Editing an antibody Fv against a CRM domain protein

A glutamate on a target helix, flanked in sequence by an alanine and an arginine, sits where the heavy and light chains of this antibody Fv meet. The target is a CRM domain-containing protein from Bacillota, and the sequence may represent just one domain of it. All structures and changes in binding described here are computed, and none has been checked by measurement.

Target sequence: MTTKQRAYLKGLAMNIDPIYQIGKSAITPELTQGIAEALEARELIKINVLKNCTEDINELAKIIAERTRSEVVQVIGRKIVLYKESKDKKKIFLPGEEKIKDKA

Starting Fv, heavy and light chains: VH: EVQLVESGGGLVQPGGSLRLSCAASGYTSSFYQINWVRQAPGKGLEWVGDIWMIDGYTNYNQNFKDRFTISRDKSKNTAYLQMNSLRAEDTAVYYCARRSLGKNPIIGMNYWGQGTLVTVSS VL: DIQMTQSPSSLSASVGDRVTITCRASESIKGRSHNDLNWFQQKPGKAPKLLIYSVSNLQSGVPSRFSGSGSGTDFTLTISSLQPEDFATYYCHQYRFGTQAFGQGTKVEIK

Modelled complex:
């Protein structure tokens, strides 16, 4: 993912609300499966890490992204933004992709 | 200092079972996986599977998924490899290796144990 | 499963030679943040040692004569001037979420 593509996704993420919360238990296989399903449906999601989670947020973001095969767009404060292109339901077209698709 | 010690290897008959242990020492974060990697005599390295210590999430080489189970005891910083229905071709040195994700550059298996020999023979 | 094929399976070389080992993945690792290509060195009776991670990054303590390159499915380990301590077996390794694989190894021997 290029710097330009990342910046584009950060802009989109400003307008979305968190749909997952990570608390005291940090991560579980169930949580990461739910995140994977949300990414397939939405491509871009935001996760809120509650104060009672004492794990390093950057490390949490990396392991979640690895398990869900997604990209970490941003970690800011206690929020994690993830992106994964959907195989069947592509909605977000990144810079470079938009040139080709937008001509139709 | 990160150290890994495998134990539990030995001689076992075909069809038997054996549980290997990988004791990790160190005071690092819980964001690491323990990998099981084996090497048959005179052969190359073969990845068996891994486990994330934080929550017990596992991945397997499909060749072993039916017979081998990876687990961990987080409080002891120990991973286990339960091997069932053992065959002669399972004879190998079994290594554990640690992979961490932390800050860049965190990467491959940068800490390895000395290995434990498993011999499957009549 | 990903298959990793190394070439050659073995080679003989003299101290000072430039040595090149190639590794081909059955599937591309391009464009995924959680796909890594690594290189390991193993001497007889010893555990493997990480040399190169993420295609081209030297692990701490590894001499600069070691280098890695490549993309997609084709990767190369190069030793610019072979030293006596470099006679060993070398493995490429691909990390991809949900699976990992080693190449079959390349044995580097004294000519």
């Amino acid at each position: 993912m290029t710097t330009k593509q990342r910046a584009y996704l950060k802009g989109l993420a400003m307008n979305i609300d968190p749909i997952y919360q990570i608390g005291k238990s940090a991560i579980t296989p169930e949580l990461t499966q739910g995140i994977a399903e949300a990414l397939e449906a939405r491509e871009l999601i935001k996760i809120n890490v509650l104060k009672n989670c004492t794990e390093d947020i950057n490390e949490l973001a990396k392991i979640i992204a690895e398990r869900t095969r997604s990209e970490v767009v941003q970690v800011i404060g206690r929020k994690i933004v993830l992106y994964k292109e959907s195989k069947d339901k592509k909605k977000i077209f990144l810079p470079g992709e938009e040139k080709i698709k937008d001509k139709a | 200092e990160v150290q890994l010690v495998e134990s539990g290897g030995g001689l076992v008959q075909p069809g038997g079972s054996l549980r290997l242990s990988c004791a990790a020492s160190g005071y690092t974060s819980s964001f690491y996986q323990i990998n099981w990697v084996r090497q048959a005599p005179g052969k190359g390295l073969e990845w068996v599977g891994d486990i994330w210590m934080i929550d017990g999430y596992t991945n397997y080489n499909q060749n072993f998924k039916d017979r081998f189970t990876i687990s961990r005891d987080k409080s002891k910083n120990t991973a286990y490899l339960q091997m069932n229905s053992l065959r002669a071709e399972d004879t190998a040195v079994y290594y554990c290796a640690r992979r961490s994700l932390g800050k860049n550059p965190i990467i491959g298996m940068n800490y390895w144990g000395q290995g434990t020999l498993v011999t499957v023979s009549s | 499963d990903i298959q990793m094929t190394q070439s050659p399976s073995s080679l003989s070389a003299s101290v000072g030679d430039r040595v090149t080992i190639t590794c081909r993945a059955s599937e591309s690792i391009k464009g995924r943040s959680h796909n890594d290509l690594n290189w390991f060195q193993q001497k007889p009776g010893k555990a493997p040692k990480l040399l190169i991670y993420s295609v081209s990054n030297l692990q701490s303590g590894v001499p600069s004569r070691f280098s890695g390159s490549g993309s997609g499915t084709d990767f190369t380990l190069t030793i610019s001037s072979l030293q006596p301590e470099d006679f060993a077996t070398y493995y490429c390794h691909q990390y991809r979420f949900g699976t990992q694989a080693f190449g079959q190894g390349t044995k580097v021997e004294i000519k």

Numbering runs sequentially along each chain. Residues labelled heavy or light are the antibody's, and all others are the target's. That glutamate is E66, on a helix that also presents E59, K62, I63 and R67. Each design is compared with the parent sequence, meaning the best one so far.

1. The heavy K103N variant's predicted affinity for the target falls sharply. This CDR-H3 lysine only grazes K62, yet with asparagine the complex cannot be modelled reliably. So light a contact does not explain the loss, though the charge or the loop's shape may matter.

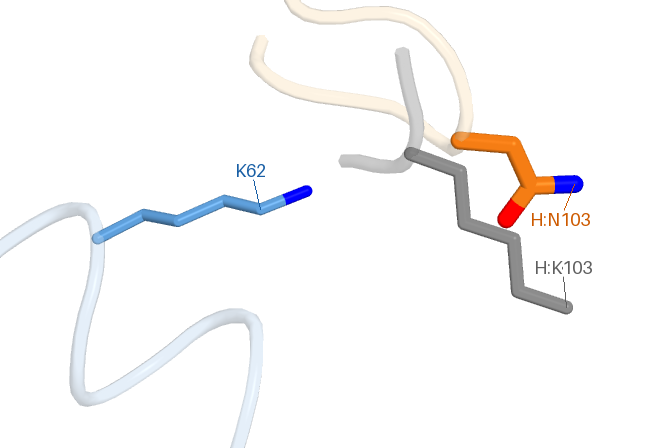
Heavy K103N beside K62, with the old side chain in gray, the new one in orange and target residues in blue. Here and below, any dashes link polar atoms that lie close in one sampled model; the text goes by what most predictions agree on, which may be fewer bonds.

2. Here heavy G102W is examined, and predicted binding is greatly diminished. The CDR-H3 glycine hydrogen-bonds to K62 through its backbone, while the tryptophan variant has no dependable docking arrangement. A loop this close to the helix probably has little room for an indole.

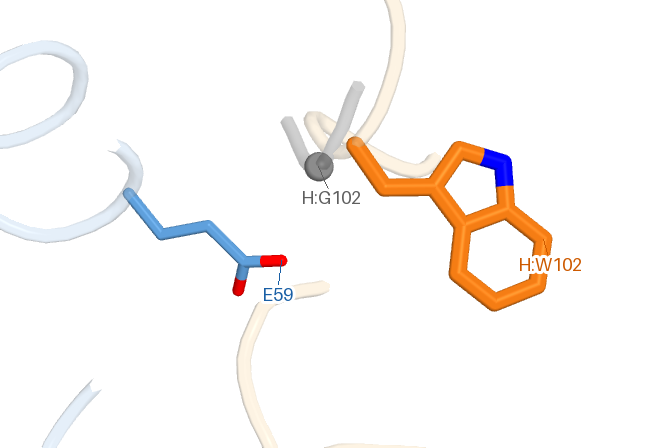
Heavy G102W with target E59.

3. When it comes to heavy Y57H, predicted binding stays about where it was. In CDR-H2, tyrosine rests against P29 and R67. Histidine keeps only R67, and heavy I54 loses I27, suggesting some slack at this edge of the site. The parent sequence keeps its tyrosine.

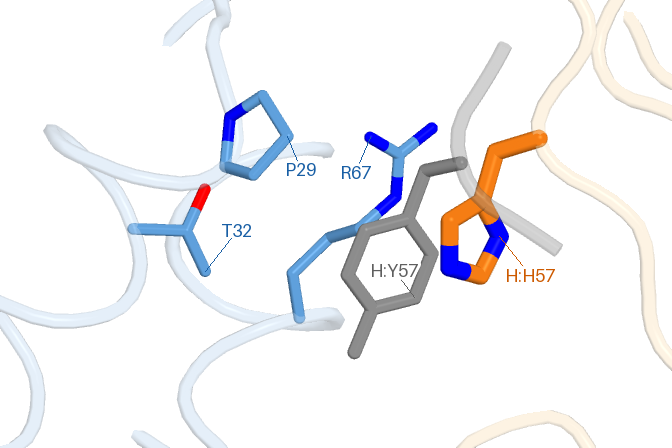
Heavy Y57H with target P29, T32 and R67.

4. Following light Y95R, computed affinity is roughly maintained. The CDR-L3 tyrosine lies against E66 and hydrogen-bonds to it, whereas arginine forms a salt bridge. One partner for the carboxylate seems about as good as the other, and tyrosine stays.

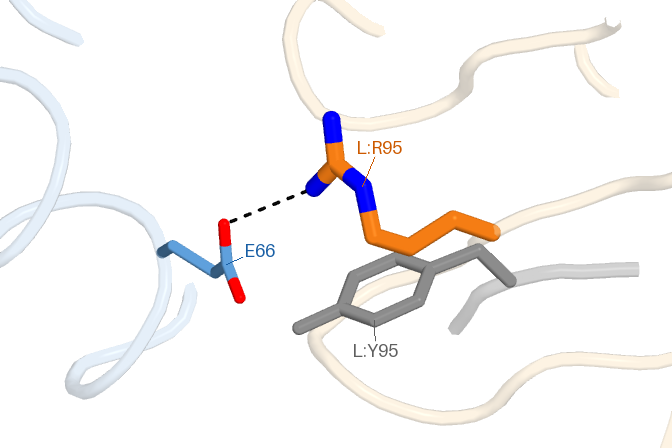
Light Y95R with target E66.

5. Swapped into the parent sequence, heavy D55L severely impairs predicted binding. The CDR-H2 aspartate sits against I27 and P29 and forms a salt bridge with R67. With leucine, the Fv cannot be placed with any certainty. Leucine might suit the nonpolar neighbours, but it cannot pair with the arginine, which is the likely cost.

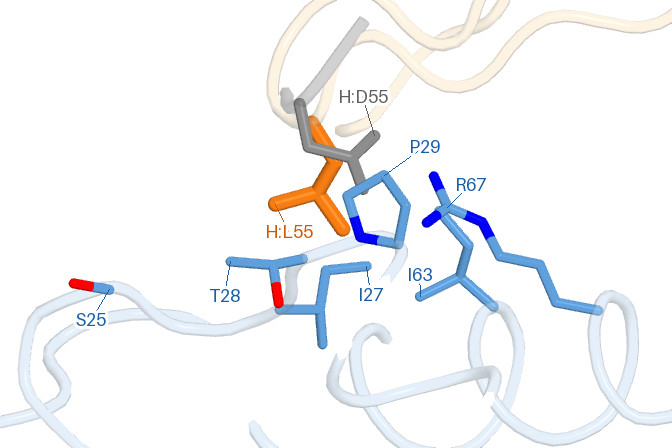
Heavy D55L, laid onto the earlier design's pose, with target S25, I27, T28, P29, I63 and R67.

6. The light H34Y variant's predicted affinity increases. In CDR-L1, histidine touches A65 and E66 and hydrogen-bonds to the S70 backbone; tyrosine gives up that bond and lies against E66 and R69. Heavy K103 gains a backbone hydrogen bond to K62, and heavy I106 meets the same lysine. Meanwhile light F97 loses R69, and light R96 comes near that like charge. The benefit may lie in this broader resettling. The edit enters the parent sequence.

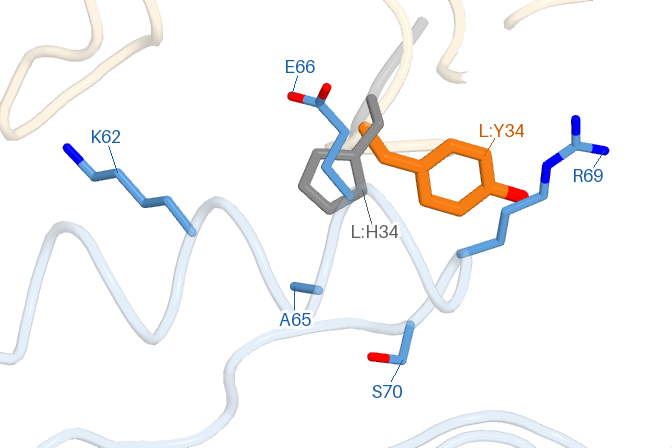
Light H34Y with target K62, A65, E66, R69 and S70.

7. Next is heavy S100L, and predicted binding is enhanced. Neither serine nor leucine at this CDR-H3 position makes lasting contact with the target. Elsewhere, heavy K103 gains a salt bridge with E59 and heavy D55 reaches T28. Hydrogen bonds disappear between heavy S29 and E59, and between K62 and the backbones of heavy G102 and heavy K103. Leucine presumably acts indirectly, by changing how the loop sits. It joins light Y34 in the parent sequence.

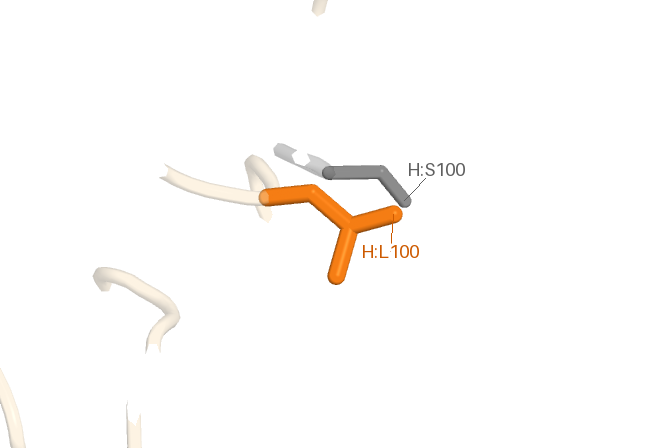
Heavy S100L, with no target residue close enough to be drawn.

8. With light Y34N, predicted binding stays much the same. Tyrosine, by now against A65 and E66, gives way to an asparagine that keeps E66 and restores the hydrogen bond to the S70 backbone. Heavy F31 loses L60. A ring is apparently optional here, and since histidine also made the S70 bond, that bond alone does not explain the position's preferences. Tyrosine is retained.

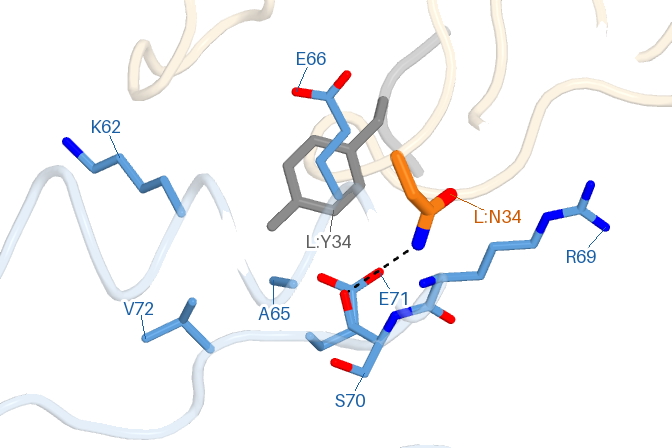
Light Y34N with target K62, A65, E66, R69, S70, E71 and V72.

9. Relative to the parent sequence, computed affinity after light F97L drops steeply. This CDR-L3 phenylalanine now lies against R67 and R69, with its backbone hydrogen-bonded to R69. The leucine variant yields no trustworthy complex. A flat aromatic face probably suits these arginines better than a branched aliphatic group does.

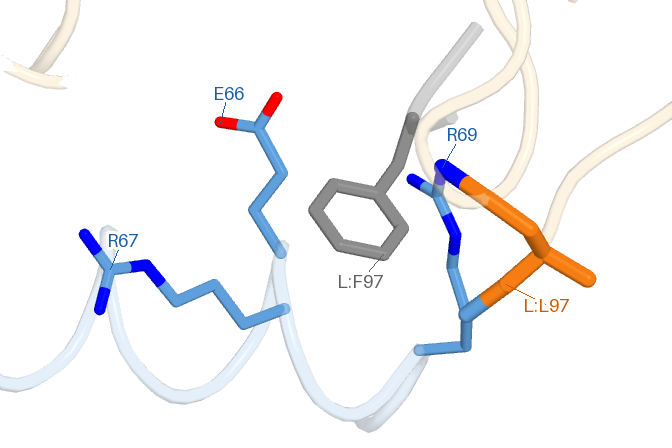
Light F97L with target E66, R67 and R69.

10. Introducing heavy K103T badly impairs predicted binding. The lysine's salt bridge with E59 goes, and threonine finds no persistent partner. Both short, neutral replacements thus fare poorly, suggesting a need for length or positive charge. The bridge cannot be the whole story, since asparagine was costly before it had formed.

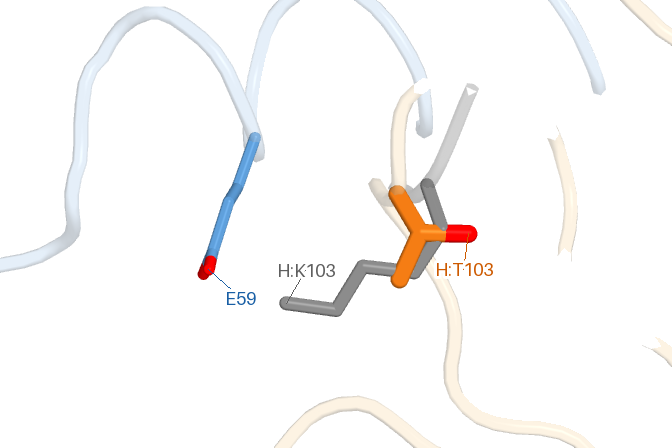
Heavy K103T with target E59.

11. The heavy G102L variant's predicted affinity decreases greatly. Glycine now just brushes E59, K62 and I63. Leucine makes a backbone hydrogen bond to K62, but heavy K103 loses its bridge to E59 and heavy D55 leaves T28 and P29. The added bulk seems to shift the Fv away from more useful contacts.

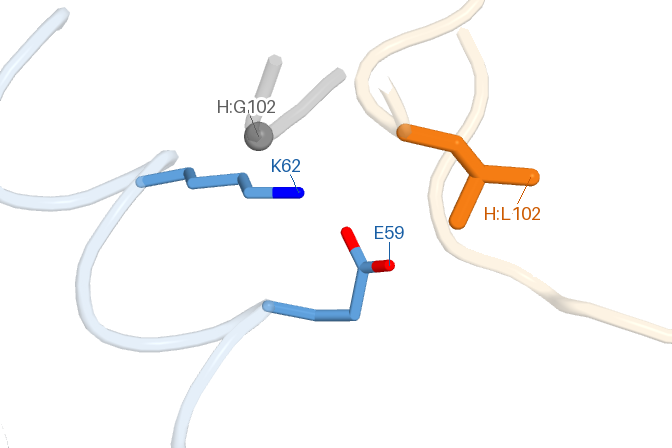
Heavy G102L with target E59 and K62, the old binder laid onto the new pose.

12. Here the edit is heavy F31T, and predicted binding is diminished. The CDR-H1 phenylalanine spans E55, E59, L60 and I63. Threonine keeps E59 and I63 and adds a hydrogen bond to E59. Heavy S30 and heavy I54 pick up E55, and heavy L101 meets K62. These gains apparently cannot offset the missing ring and the lost contacts of heavy K103 with E59, heavy W52 with E66 and light F97 with R67.

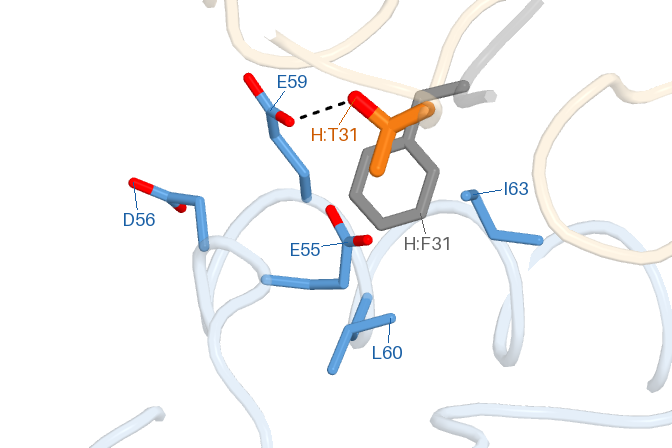
Heavy F31T with target E55, D56, E59, L60 and I63.

13. As for heavy F31Y, predicted binding gets worse. Tyrosine hydrogen-bonds to E55 and the D56 backbone and lies against D56 and E59, abandoning phenylalanine's hydrophobic partners L60 and I63. Heavy G102 regains its backbone bond to K62, but heavy D55 loses T28 and P29, and the heavy K103 bridge breaks. As with threonine, a hydroxyl seems to trade nonpolar fit for less valuable polar contacts.

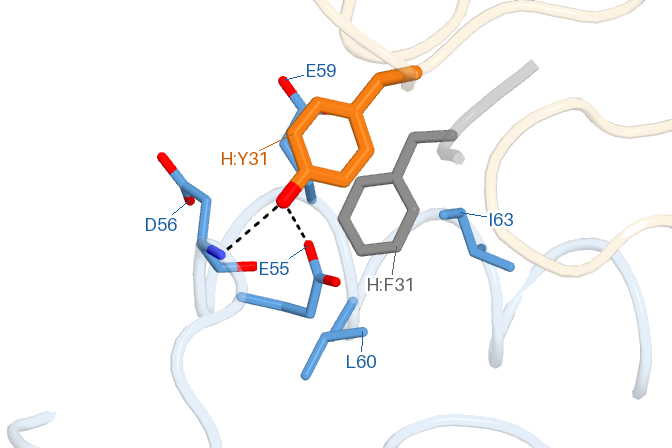
Heavy F31Y with target E55, D56, E59, L60 and I63.

14. Following heavy G102M, computed affinity is far below that of the parent sequence. Methionine only skims E59 and K62, without glycine's faint touch on I63. Light R32 gains E71, but heavy D55 again loses T28 and P29, and heavy K103 loses E59. Even a flexible side chain appears too large.

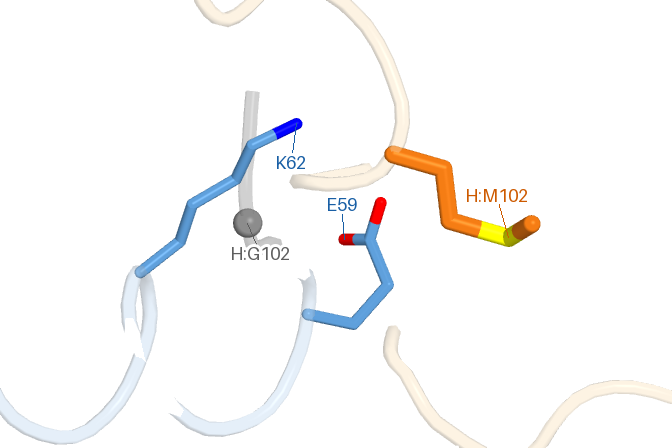
Heavy G102M with target E59 and K62, the old binder laid onto the new pose.

15. Placed in the parent sequence, heavy G102Y strongly impairs predicted binding. Where glycine lightly meets the helix, tyrosine forms a backbone hydrogen bond to K62, while the heavy K103 bridge and the contact of heavy D55 with T28 disappear. All the replacements tried here are bulky, so either crowding or a backbone shape that favors glycine could explain them.

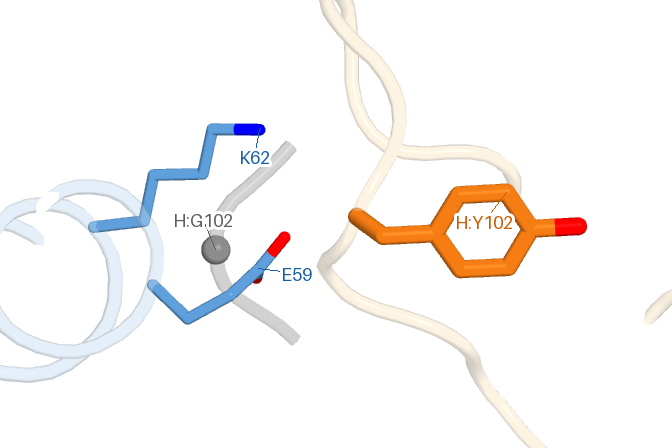
Heavy G102Y with target E59 and K62, the old binder laid onto the new pose.

16. The heavy R99K variant's predicted affinity falls a long way. The CDR-H3 arginine forms a salt bridge with E66, and with lysine no reliable binding mode emerges. Since the charge is preserved, the reach and hydrogen-bonding geometry of the guanidinium group probably matter.

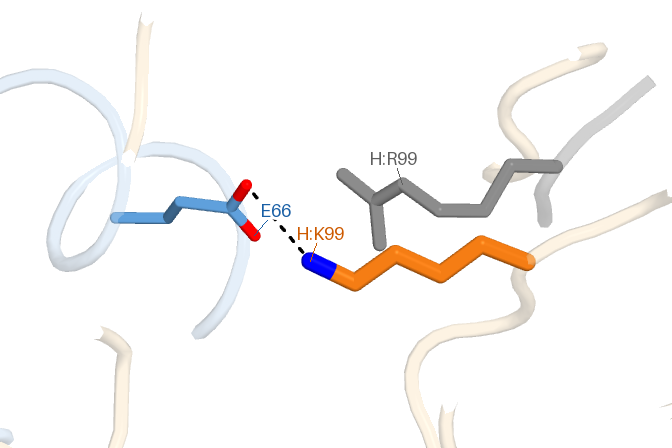
Heavy R99K with target E66.

The best design overall is light H34Y + heavy S100L, from design 7. It is predicted to bind far better than the starting Fv, and its interface is modelled with confidence.

Final sequence: VH: EVQLVESGGGLVQPGGSLRLSCAASGYTSSFYQINWVRQAPGKGLEWVGDIWMIDGYTNYNQNFKDRFTISRDKSKNTAYLQMNSLRAEDTAVYYCARRLLGKNPIIGMNYWGQGTLVTVSS VL: DIQMTQSPSSLSASVGDRVTITCRASESIKGRSYNDLNWFQQKPGKAPKLLIYSVSNLQSGVPSRFSGSGSGTDFTLTISSLQPEDFATYYCHQYRFGTQAFGQGTKVEIK

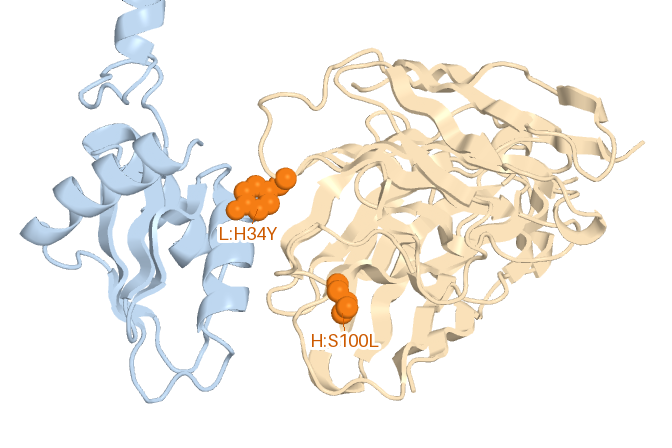
The whole final complex, with the target pale blue, the Fv pale orange and the side chains that differ from the start as orange spheres.

The predictions favor matching the charges along the target helix with arginine at heavy 99 for E66, aspartate at heavy 55 for R67 and lysine at heavy 103 for E59. They favor phenylalanine at heavy 31, over L60 and I63, and at light 97, against R67 and R69. Heavy W52 and heavy L101 also cover I63, though neither was varied. In CDR-H3, the preference is for glycine at heavy 102 and for leucine over serine at heavy 100, which has no steady contact of its own. There is latitude for tyrosine or asparagine at light 34, tyrosine or arginine at light 95, and tyrosine or histidine at heavy 57. The predictions argue against bulk at heavy 102, a hydroxyl at heavy 31, neutral replacements for heavy D55 or heavy K103, and even the mild-looking swaps to lysine at heavy 99 and leucine at light 97.